The target was a DUF7674 domain-containing protein.

Target sequence: MDELNKIDYFISQSLVNLLFNMVPECRCVFKFENNFPGEVYLFMNEFASFLSGEIEKSPTSDIVNNSFAFINKIGESSNLEVINILKIGVLEILYTSKNIDRKLVSDALSEKLQKYFLDFSRSYY

Starting minibinder sequence: MSEEERREAIERKVEEYMEAREVAKNMSEEERKDFLKLVLEANLTALESDEDREELLRLIEERQ

All structures and outcomes here were computed predictions, and none was confirmed by experiment.

## Candidate 1: V23A and T45S

The V23A/T45S variant outperformed the starting design in predicted binding. In the binder's first helix, V23 had rested against target K6, I7 and F10, whereas the shorter alanine reached only K6. In the second helix, serine kept threonine's hydrogen bond to target N21 but lost its contact with L18.

Elsewhere, binder K25 gained a salt bridge to target E3, and binder V39 left target F10. Smaller side chains may have let the helices settle differently, though neither mutation could be credited alone. This became the working design.

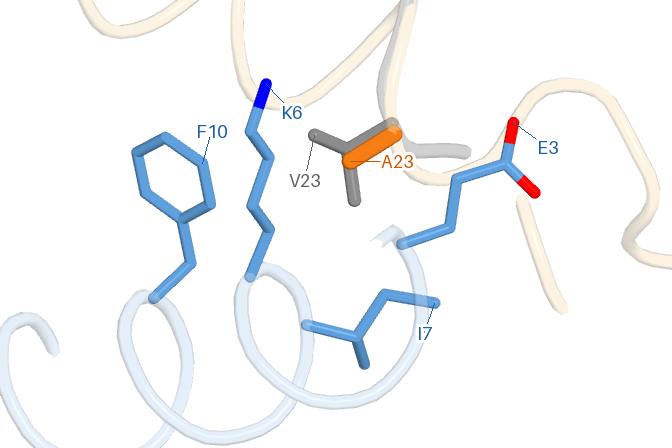
V23A beside target E3, K6, I7 and F10, with the old side chain gray, the new one orange and target residues blue. Here and below, any dashes link polar atoms that lie close in one sampled model; the text counts only contacts that most of the models share.

## Candidate 2: E16D and A20E

E16D with A20E probably impaired binding severely, according to the prediction. Binder E16 had only grazed target F10 and Q13, while A20 sat against F10. The variant could not be placed reliably, leaving no new contacts to read. A long, charged glutamate may have suited the aromatic ring poorly, but its effect was not isolated.

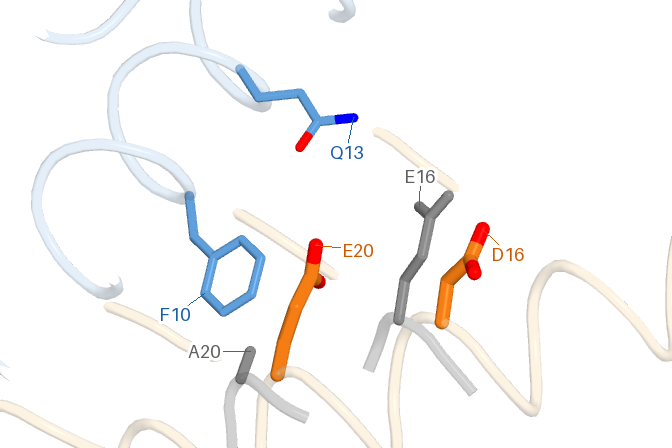
A20E and E16D near target F10 and Q13.

## Candidate 3: L38N

In a word, the forecast for L38N was worse, and by a wide margin. Binder L38 had nestled against target S14 and L15, and with asparagine no dependable complex emerged. Asparagine is close to leucine in size but polar, which suggested that this spot needed a hydrophobic side chain.

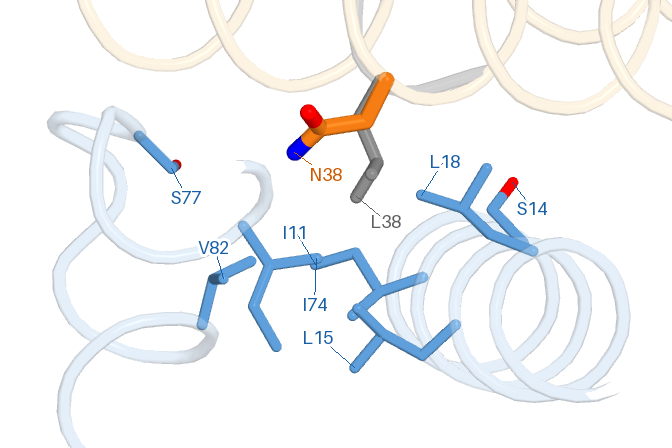
L38N laid onto the earlier design's pose, among target residues including S14, L15 and I74.

## Candidate 4: E16M and M27N

The E16M/M27N variant underperformed the working design in modelled binding. The new M16 lay against target F10, as binder A23 now did too, but in the binder's loop N27 only skimmed target I7, where M27 had packed. Losing that hydrophobic cover may have outweighed the gains at F10. Neither mutation was kept.

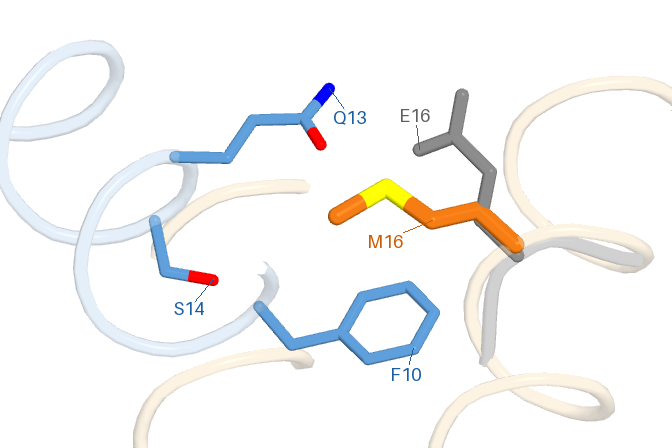
E16M beside target F10, Q13 and S14.

## Candidate 5: E16A and L38A

E16A with L38A was predicted to impair binding heavily. No trustworthy arrangement of the chains was found. Binder E16 had contributed little contact, so the likelier cause was shortening L38, since alanine is nonpolar but could hardly fill the same space against target S14 and L15.

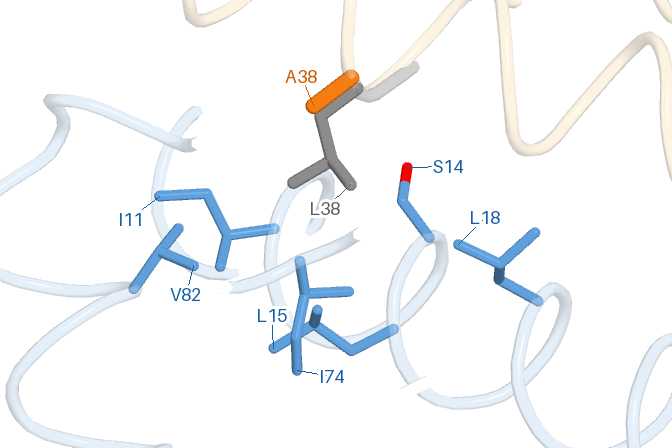
L38A overlaid on the earlier design's pose, near target S14, L15 and L18.

## Candidate 6: E16I and A20L

For E16I with A20L, the computed verdict was far worse. Binder A20 had fitted against target F10, but this variant's position on the target was uncertain. Both new side chains were hydrophobic, so adding nonpolar bulk near the ring was evidently not enough. Shape probably mattered too.

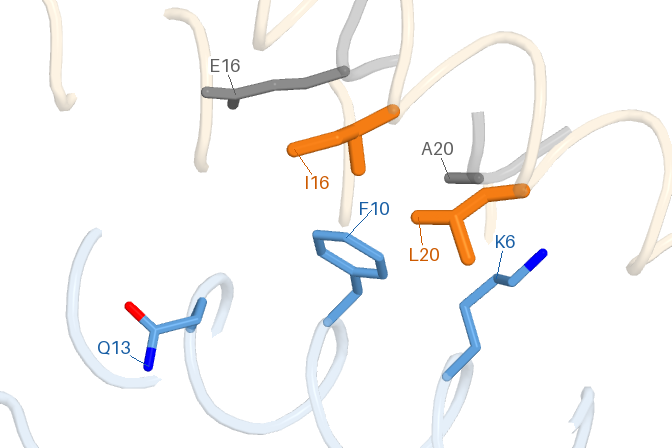
A20L and E16I with target K6, F10 and Q13.

## Candidate 7: A20G

The A20G variant fell far short of the working design in predicted binding. Without its methyl group, binder position 20 scarcely reached target F10, and a new contact between binder A23 and that ring did not compensate. Glycine also tends to destabilize helices, so alanine may have provided both a close fit and a steady backbone.

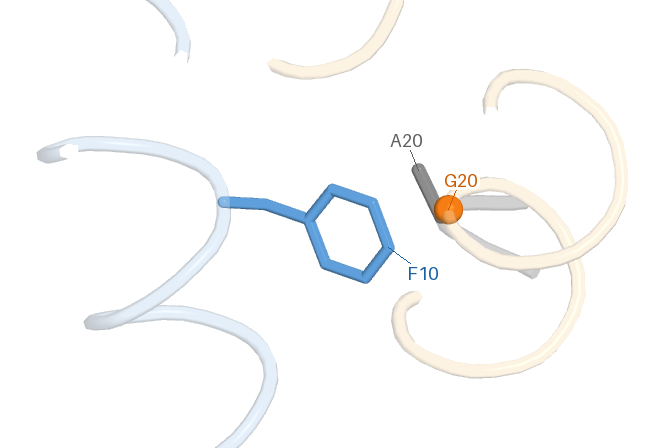
A20G next to target F10.

## Candidate 8: E19Q and D34E

E19Q with D34E probably weakened binding, as modelled. Binder position 19 brushed target F10 both before and after. Binder D34, however, had lain against target S77 and S78, hydrogen bonding to S77 and to the backbone of S78 and N79. Glutamate made only glancing contact with this loop, and a salt bridge from binder K37 to target E76 also vanished. The charge was unchanged, so the extra length was the likely problem.

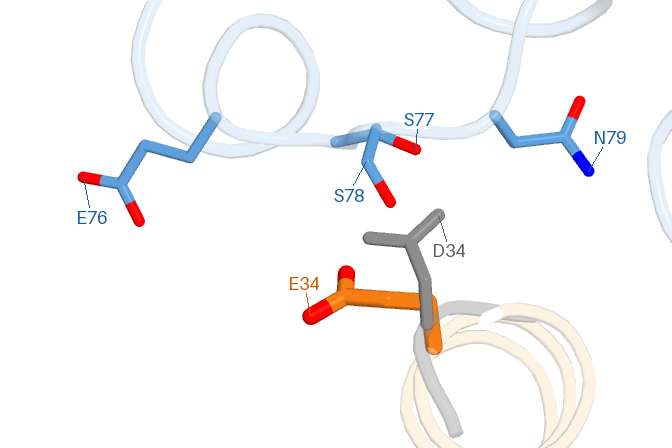
D34E beside target E76, S77, S78 and N79.

## Candidate 9: K25W and L38P

Put briefly, the prediction for K25W with L38P was much worse. It offered no credible bound structure. Tryptophan could not reproduce binder K25's salt bridge to target E3, while proline removed the leucine facing target S14 and L15 and may have distorted the second helix. Either could have contributed.

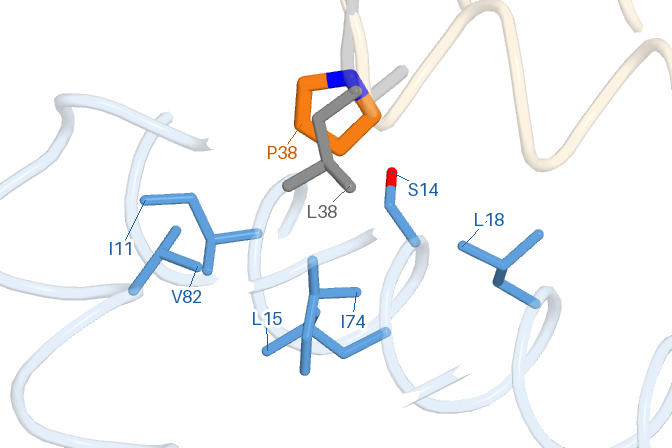
L38P placed on the earlier design's pose, near target I11, S14 and L15.

## Candidate 10: A23Q and L38Q

The A23Q/L38Q variant greatly underperformed the working design in computed binding. Polar amides replaced the binder's nonpolar contacts with target K6 and with S14 and L15, and the resulting complex was too uncertain to interpret. This echoed L38N, although A23Q may have added to the loss.

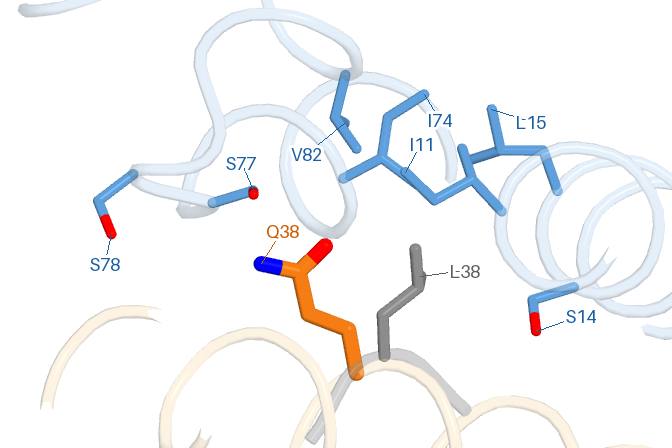
L38Q superimposed on the earlier design's pose, near target S14, L15 and S77.

## Candidate 11: A20H

A20H was expected to impair binding sharply. Alanine's contact with target F10 gave way to a complex with no reliable geometry. Histidine can stack on aromatic rings, but apparently lacked room here. Together with the glycine result, this suggested a narrow size tolerance at binder position 20.

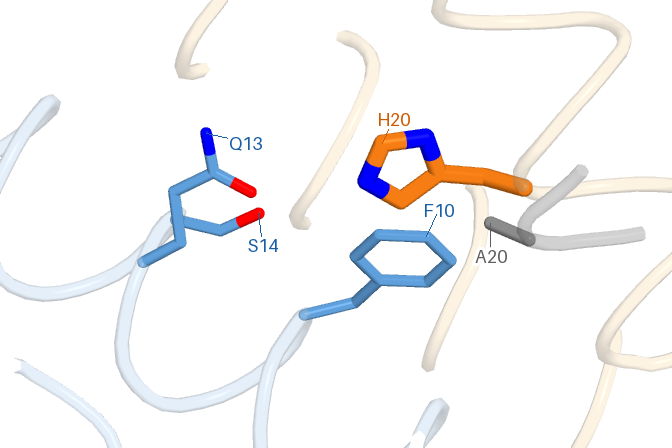
A20H near target F10, Q13 and S14.

## Candidate 12: A46G

Summed up in a word, A46G was predicted to be better. Binder position 46 only brushed target N21 with either residue, so the local contacts did not explain the gain. A hydrogen bond appeared elsewhere, between binder E16 and target Q13, perhaps reflecting a small shift in the fit. A46G joined the working design.

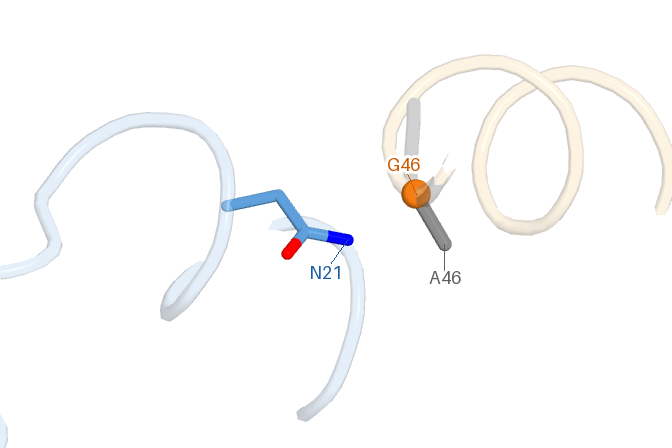
A46G beside target N21.

## Candidate 13: D34T and L38Q

The D34T/L38Q variant trailed far behind the working design in predicted binding. It found no convincing seat on the target. The binder had given up both the aspartate that gripped target S77, S78 and N79 and the leucine that met S14 and L15, so their separate costs remained unknown.

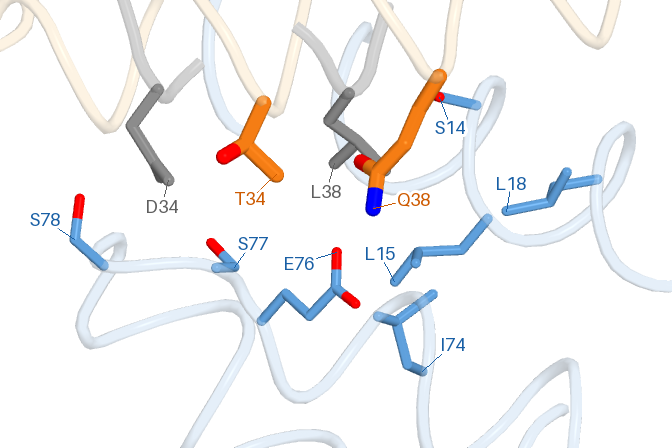
L38Q and D34T among target residues including S14, L15, S77 and S78.

## Candidate 14: A20L and F35L

A20L with F35L probably damaged binding badly, by the prediction. Binder L20 reached target I7 as well as F10, but L35 retained only I11 from the I7, F10 and I11 patch that phenylalanine had covered. Binder E16 also lost its hydrogen bond to target Q13. Crowding at position 20, loss of the broad ring at 35, or both could have been responsible.

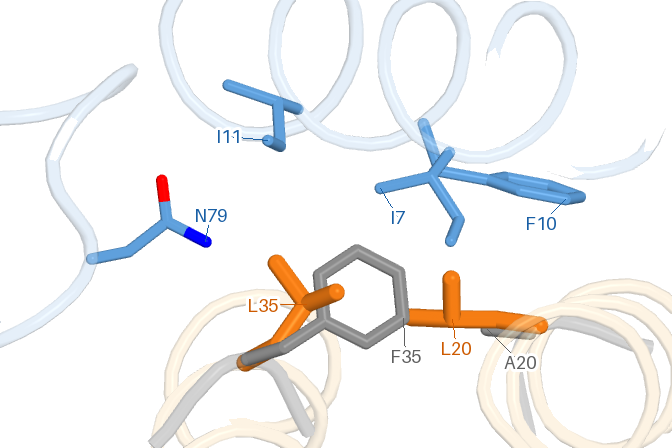
F35L and A20L with target I7, F10, I11 and N79.

## Candidate 15: E16F and A42S

For E16F with A42S, the one-word prediction was better. Binder F16 traded glutamate's hydrogen bond to target Q13 for packing against F10 and Q13. Binder S42 kept alanine's contact with target S14, added a hydrogen bond to that residue's backbone, and hydrogen bonded to target N17 through both side chain and backbone. An aromatic partner for F10 and a small hydroxyl among polar groups were both plausible gains, though not separable. Both were carried forward.

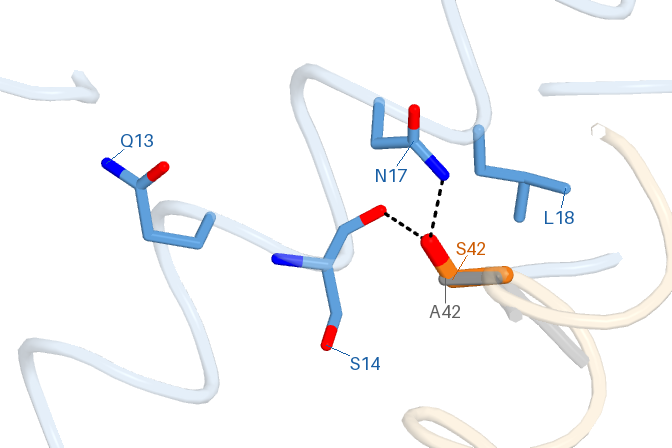
A42S beside target Q13, S14, N17 and L18.

## Candidate 16: E19W

The E19W variant underperformed the working design in modelled binding. Binder E19 by now leaned on target F10, and tryptophan did the same, so the contacts left the decline unexplained. Glutamate stayed.

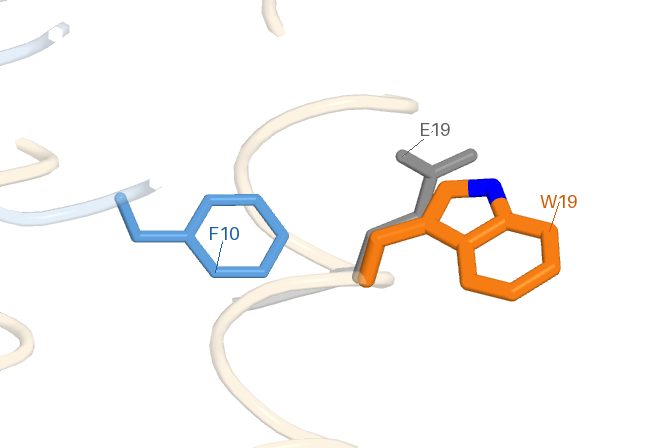
E19W next to target F10.

## Candidate 17: F35E and L38A

F35E with L38A was predicted to weaken binding drastically. No dependable complex was obtained. A charge replaced the binder's ring over target I7, F10 and I11, and the side chain facing target S14 and L15 was cut short, probably dismantling the hydrophobic center of the interface.

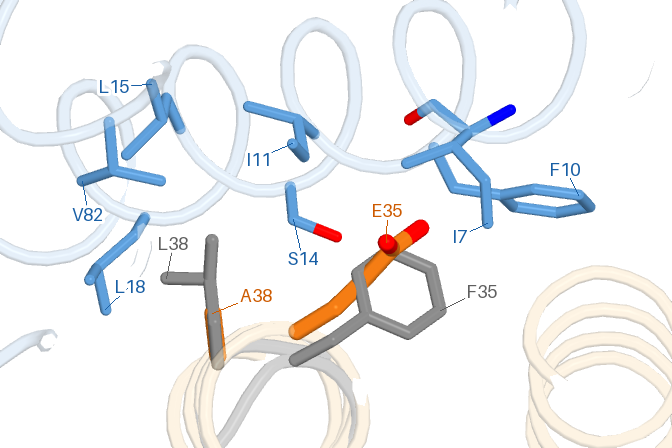
F35E and L38A laid onto the earlier design's pose, near target I7, F10, I11, S14 and L15.

## The resulting design

The best design was candidate 15, carrying E16F, V23A, A42S, T45S and A46G. Its predicted binding was far better than the starting design's, and its interface was modelled with confidence.

Final sequence: MSEEERREAIERKVEFYMEAREAAKNMSEEERKDFLKLVLESNLSGLESDEDREELLRLIEERQ

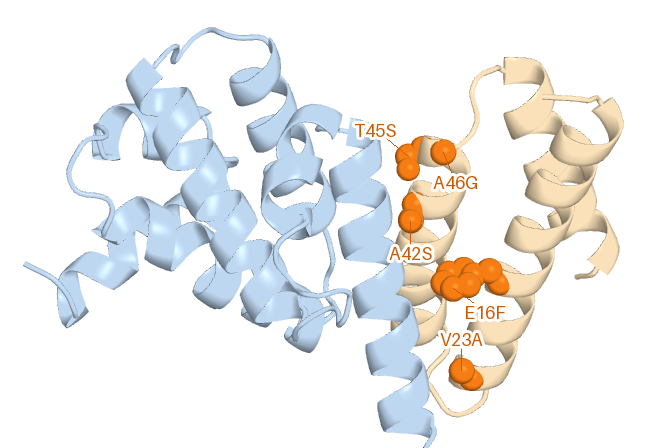
The final complex, with the target pale blue, the binder pale orange and side chains that differ from the start as orange spheres.

The predictions favored nonpolar cover along the target helix bearing I7, F10, I11 and L15. Binder L38 and A20 had the clearest support, since even single substitutions there were very costly. F35 over target I7, F10 and I11, and M27 against I7, also appeared worth keeping, while aromatic F16 and small A23 suited the edge of this patch, though these were changed only in pairs.

Around that center, the predictions favored short hydrogen-bonding side chains on the binder: D34 for the target's S77 to N79 loop, S42 for target S14 and N17, and S45 for target N21. Glycine was favored at binder position 46, for unclear reasons. The predictions argued against polar residues, alanine or proline at 38, residues larger or smaller than alanine at 20, and tryptophan at 19, and, less directly, against replacing D34, F35 or M27.